Q: The target is a DUF2513 domain-containing protein from Eubacteriales, possibly just one domain of it: MSEVFNSSLEISLRILIILNTVKSRLSVDRITALDFISIYGKDFGSSEYNLHGDNDYRFSEYTSKRKIVSQALKELILRGYIIPHCNKSGFNYSISRSGTMFCRSLNDKYAEDFTDIVKKTDSLFFEYSDRELIYIINEYAINMVRGTRV

The starting minibinder is: MESLEEVAEKLADLFKKDPEKGKKRFREIIKKKNKGRFPIDPDDENAISKLARALIEKGVDKEDVESPL

Where do they meet?

A: The site spans the target's helical stretch from Q71 to R79, strand residues I83 to C86, F91 and Y93, and nearby S96 and R97. All structures and outcomes here are computed, not measured. Each trial mutates the incumbent, the best binder design so far.

Q: Take E2L+K32E+P68V. E2 and K32 have no steady target contact, and P68 grazes target F91. Is predicted binding enhanced?

A: No, greatly diminished. No reliable pose emerges, and the sparse original contacts don't explain why.

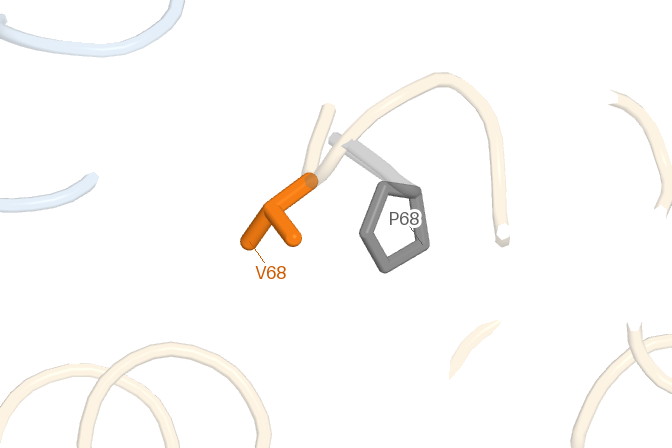
P68V, with no target residue close enough to draw; close-ups show old side chains gray, new ones orange and target residues blue. Only one of the repeated predictions is pictured each time, with dashes for its possible hydrogen bonds; the text follows the consensus of the predictions, so the two can differ.

Q: In K31E+K32E+K35Q, only K31 starts with a steady contact, against target C86. Claim: this variant is a better predicted binder. Agree?

A: Agree, and it becomes the incumbent. E31 still touches C86, and binder I30 now does too. Making helix 2 less positive may help it settle there, but no single mutation can be credited.

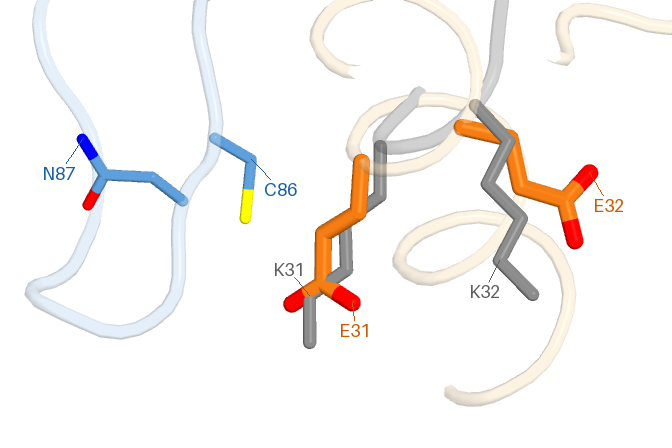
K31E and K32E with target C86 and N87.

Q: Is I40L+D64A+P68V likely to hurt? I40 and D64 lack steady contacts, while P68 brushes target F91.

A: Yes, badly; the complex becomes uncertain. Both variants carrying P68V fare poorly, so proline's rigidity may matter, though other mutations accompany it.

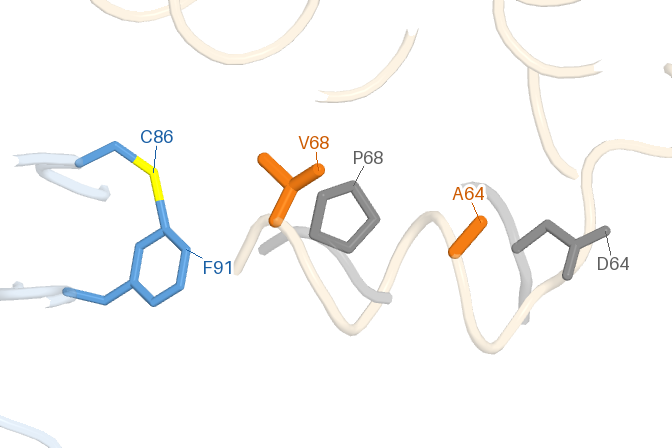
P68V and D64A with target C86 and F91.

Q: R27 rests against target F91. Does R27L enhance modelled binding?

A: No, it falls sharply. L27 touches target C86 and F91, but binder I30 loses C86. Arginine's long reach may suit this patch better than a shorter, branched side chain.

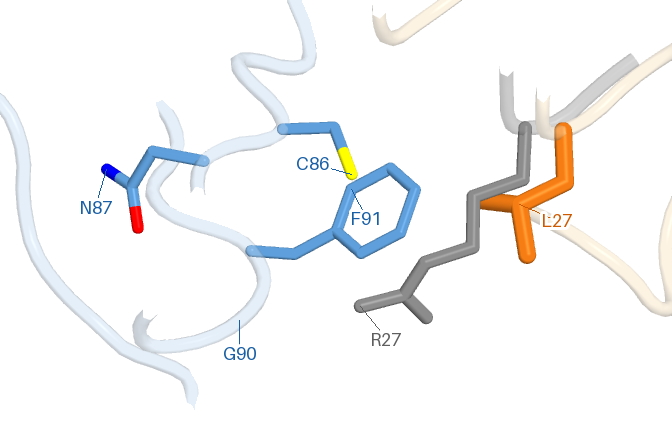
R27L with target C86 and F91.

Q: Consider N34W+E45W+R53F. N34 touches target H85, E45 touches I83, S96 and R97, and the three mutated residues hydrogen-bond to the backbones of C86, R97 and L78, respectively. Claim: predicted binding improves.

A: Disagree; it is far worse, with no dependable pose. Bulky aromatics plausibly crowd the interface and disrupt those bonds.

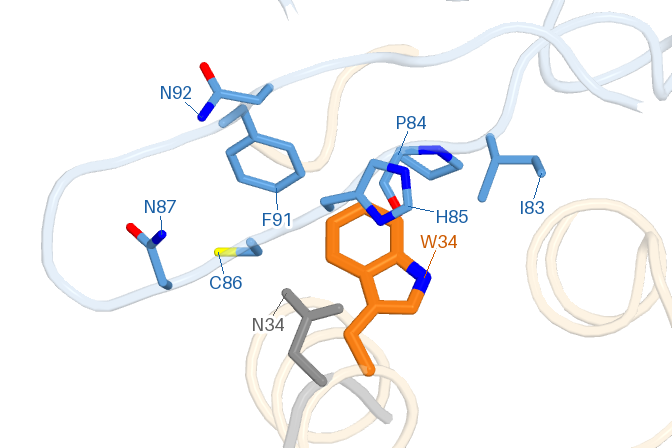
N34W, overlaid on the incumbent's pose, with target H85, C86 and N87.

Q: I30 packs against target C86 and F91, I56 against L78, and P68 skims F91. Is I30L+I56L+P68L expected to hurt?

A: Yes, greatly. The leucines keep those partners and packing grows around target I77 and L78. However, binder R27 loses F91, E31 loses C86, and S49 loses its bond to I77's backbone. Side-chain shape apparently matters beyond hydrophobicity.

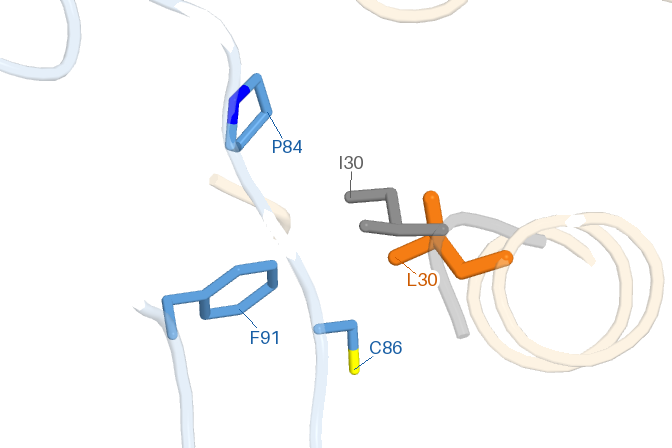
I30L with target P84, C86 and F91.

Q: In E45L+N46Y+R53E, E45 and R53 start with their bonds to the target backbone, and N46 lightly touches G80 and S96. Is predicted binding enhanced?

A: No, much diminished, and the placement is uncertain. Leucine's side chain cannot hydrogen-bond and glutamate cannot replace arginine as a donor, so both anchors may be lost.

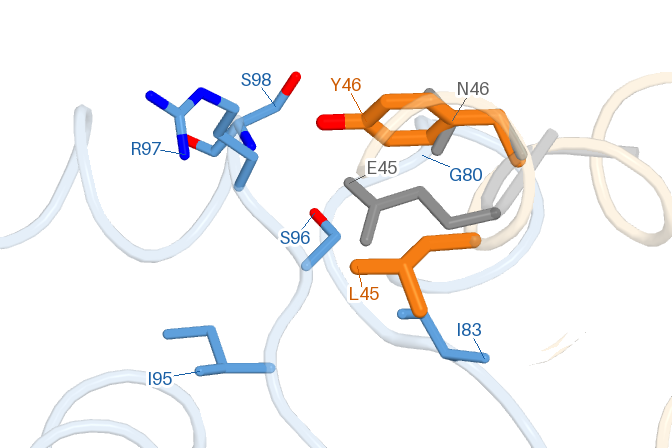
E45L and N46Y, overlaid on the incumbent's pose, with target I83, S96 and R97.

Q: N34 touches target H85 and bonds to C86's backbone. Claim: N34T binds better in the model.

A: Agree, and it is carried forward. T34 keeps both interactions and adds packing against C86. Threonine offers a hydroxyl and a methyl in little space, which probably suits this strand.

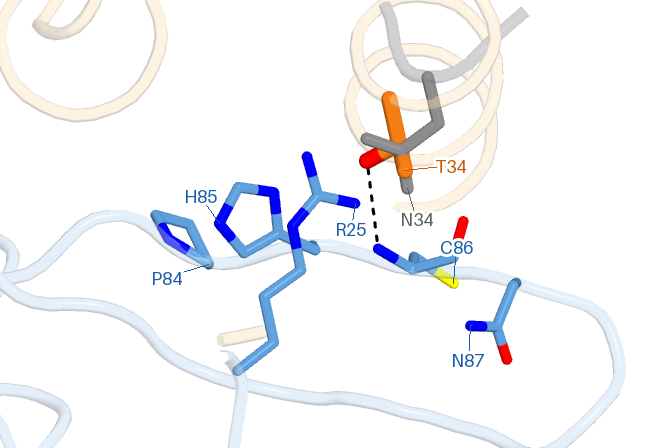
N34T with target H85 and C86.

Q: Is E45M+N46L+P68A likely to hurt? E45 touches target I83 and S96 and bonds to R97; N46 grazes G80 and S96, and P68 grazes F91.

A: Yes, severely, leaving no trustworthy pose. Lost polar contacts or a looser binder tail could be responsible.

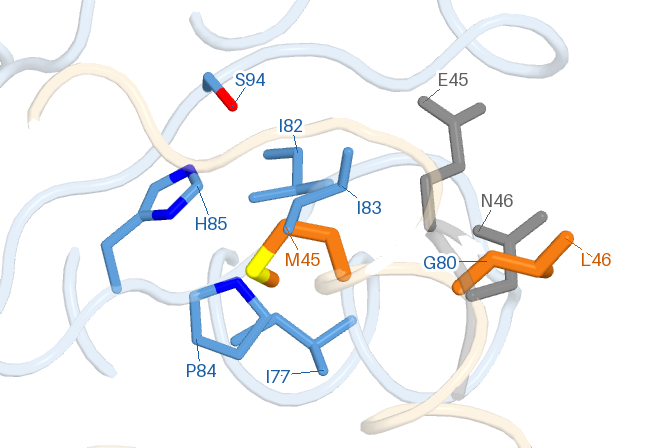
E45M and N46L, overlaid on the incumbent's pose, with target G80, I83 and P84.

Q: Now E45A+E66R+S67Q. E45 has those same contacts. E66 packs against target K74 and L78, bonds to K74 through backbone and lies near negatively charged E75; S67 brushes K74. Is modelled binding enhanced?

A: No, it drops steeply, with no clear pose. Arginine might relieve repulsion from E75 only to meet it from K74, while alanine strips away E45's reach.

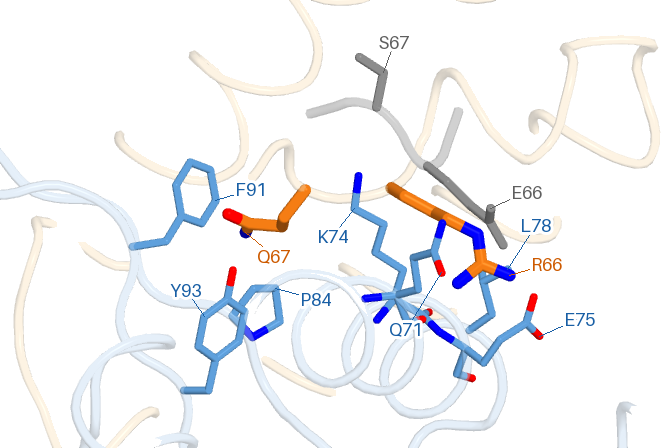
E66R and S67Q, overlaid on the incumbent's pose, with target K74, E75 and L78.

Q: In I30F+E66K+L69R, I30 starts against target P84, C86 and F91, and E66 against K74 and L78. L69 touches I77 and bonds through backbone to Y93. Claim: the prediction improves.

A: Disagree; it is far worse and the docking is unresolved. Added positive charge near target K74, or crowding at binder position 30, could explain it.

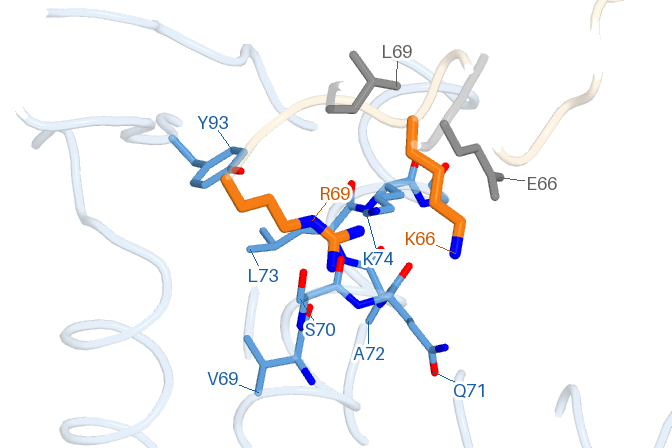
E66K and L69R, overlaid on the incumbent's pose, with target K74, E75 and Y93.

Q: With T34 in place, R27 still lies against target F91. Is R27L likely to hurt here?

A: Yes, greatly, and this time without a credible pose. Leucine seems a poor substitute in both backgrounds.

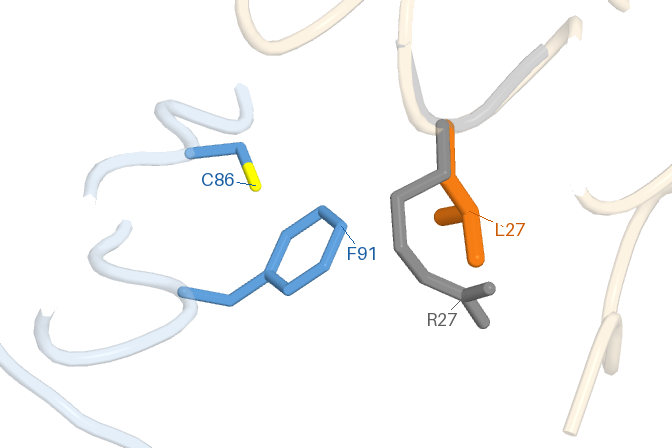
R27L, overlaid on the incumbent's pose, with target C86 and F91.

Q: Take E9Q+F38G+L69F. E9 and F38 lack steady contacts; L69 touches target I77 and bonds to Y93. Is predicted binding enhanced?

A: Yes, and this becomes the incumbent. F69 keeps those interactions and adds target K74 and P84. Binder R27 gains C86 and K62 gains L78, although S49 and E66 lose hydrogen bonds. The ring plausibly fills the space between target helix and strand, but its effect isn't isolated.

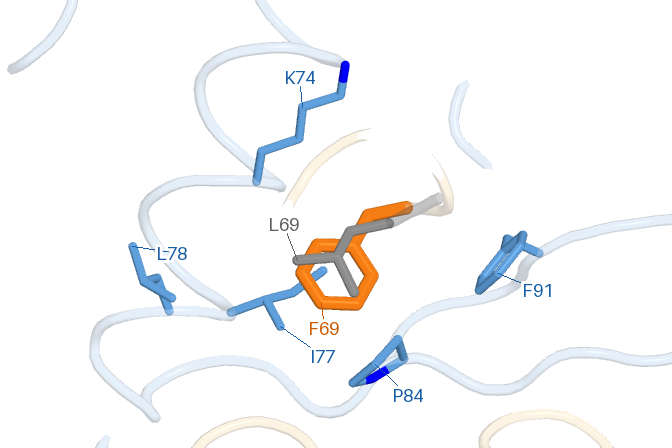
L69F with target K74, I77 and P84.

Q: A52 skims target L78, I56 packs against it, and E66 touches K74 near E75. Claim: A52R+I56T+E66Q is a better predicted binder.

A: Disagree; it is much worse, with no settled pose. Polar replacements probably cover hydrophobic L78 poorly.

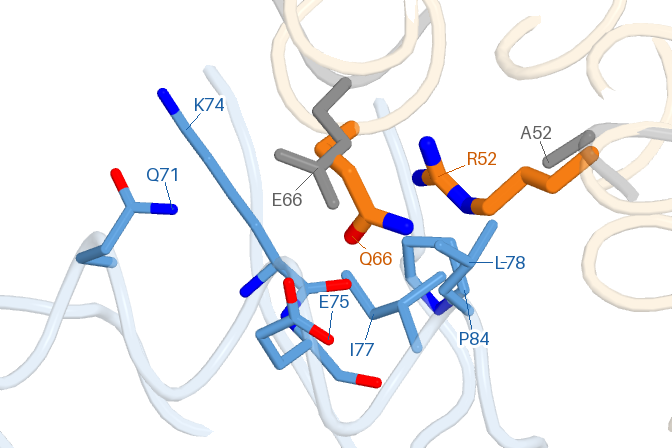
E66Q and A52R, overlaid on the incumbent's pose, with target K74, E75 and L78.

Q: Is T34A+K62Q+F69I expected to hurt? T34 engages target H85 and C86, K62 touches L78 and salt-bridges to E75, and F69 contacts K74, I77, P84 and Y93.

A: Yes, heavily, and no reliable complex forms in the model. A hydroxyl, a charge and a ring disappear together, so any could matter.

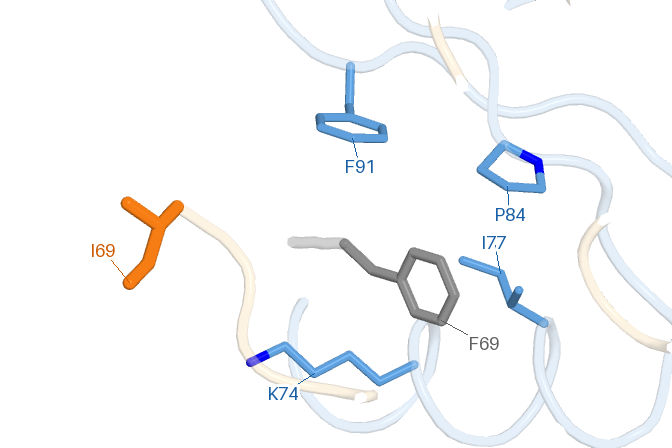
F69I, overlaid on the incumbent's pose, with target K74, I77 and P84.

Q: R27 now packs against target C86 and F91. Does R27A enhance predicted binding?

A: No, it is greatly diminished. A27 makes no steady contact, and a new salt bridge from binder E45 to target R97 doesn't compensate. Again, reach seems important.

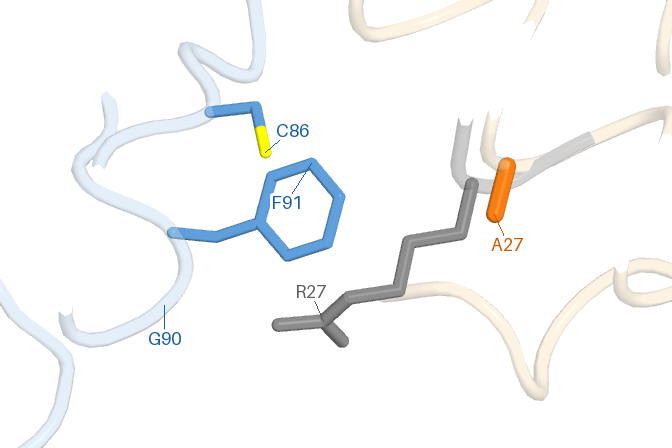
R27A with target C86 and F91.

Q: Consider I30M+E45D+F69V. I30 touches target C86 and F91; E45 engages I83, S96 and R97; F69 contacts K74, I77, P84 and Y93. Claim: modelled binding improves.

A: Disagree; it is worse. M30 keeps only F91, D45 only I83, and V69 only I77 and P84, though binder E66 regains its backbone bond to K74. The shorter side chains at 45 and 69 probably cannot span their sites.

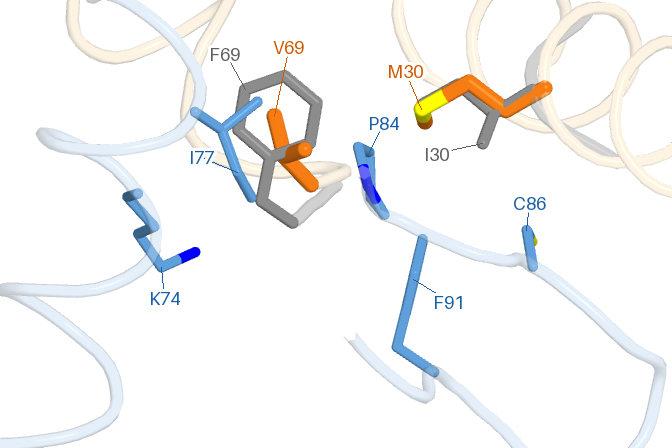
F69V and I30M with target I77, P84, C86 and F91.

Q: Which design is best overall?

A: The one carrying E9Q+K31E+K32E+N34T+K35Q+F38G+L69F, predicted to bind far better than the start, with a confident interface: MESLEEVAQKLADLFKKDPEKGKKRFREIIEEKTQGRGPIDPDDENAISKLARALIEKGVDKEDVESPF

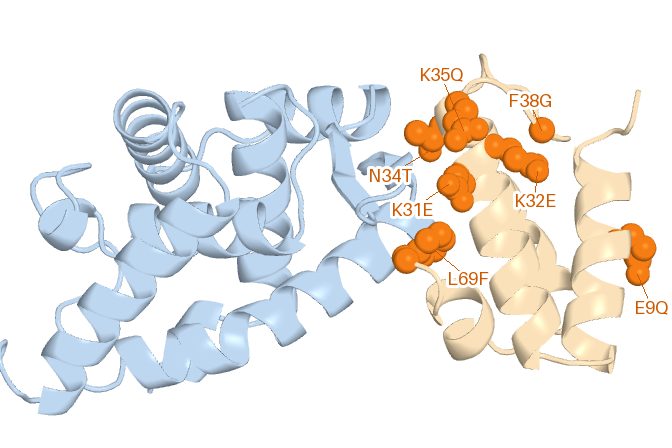
The final complex, target pale blue and binder pale orange, with side chains differing from the start as orange spheres.

Q: What does this target want from a binder?

A: The predictions favor long R27 and branched I30 over target C86 and F91, with E31 alongside and compact, polar T34 against H85 and C86. Those at 27 and 34 have the clearest support, from single mutations.

Evidence elsewhere comes from combined mutations and contacts. It favors E45 and R53 bonding to the backbones of target R97 and L78, hydrophobic I48 and I56 on P84 and L78, positive K62 opposite E75, and aromatic F69 against K74, I77 and P84.

Avoid shortening binder R27, and be wary of replacing E45 or P68, putting positive charge at 66, or trading hydrogen-bonding side chains for hydrophobic bulk.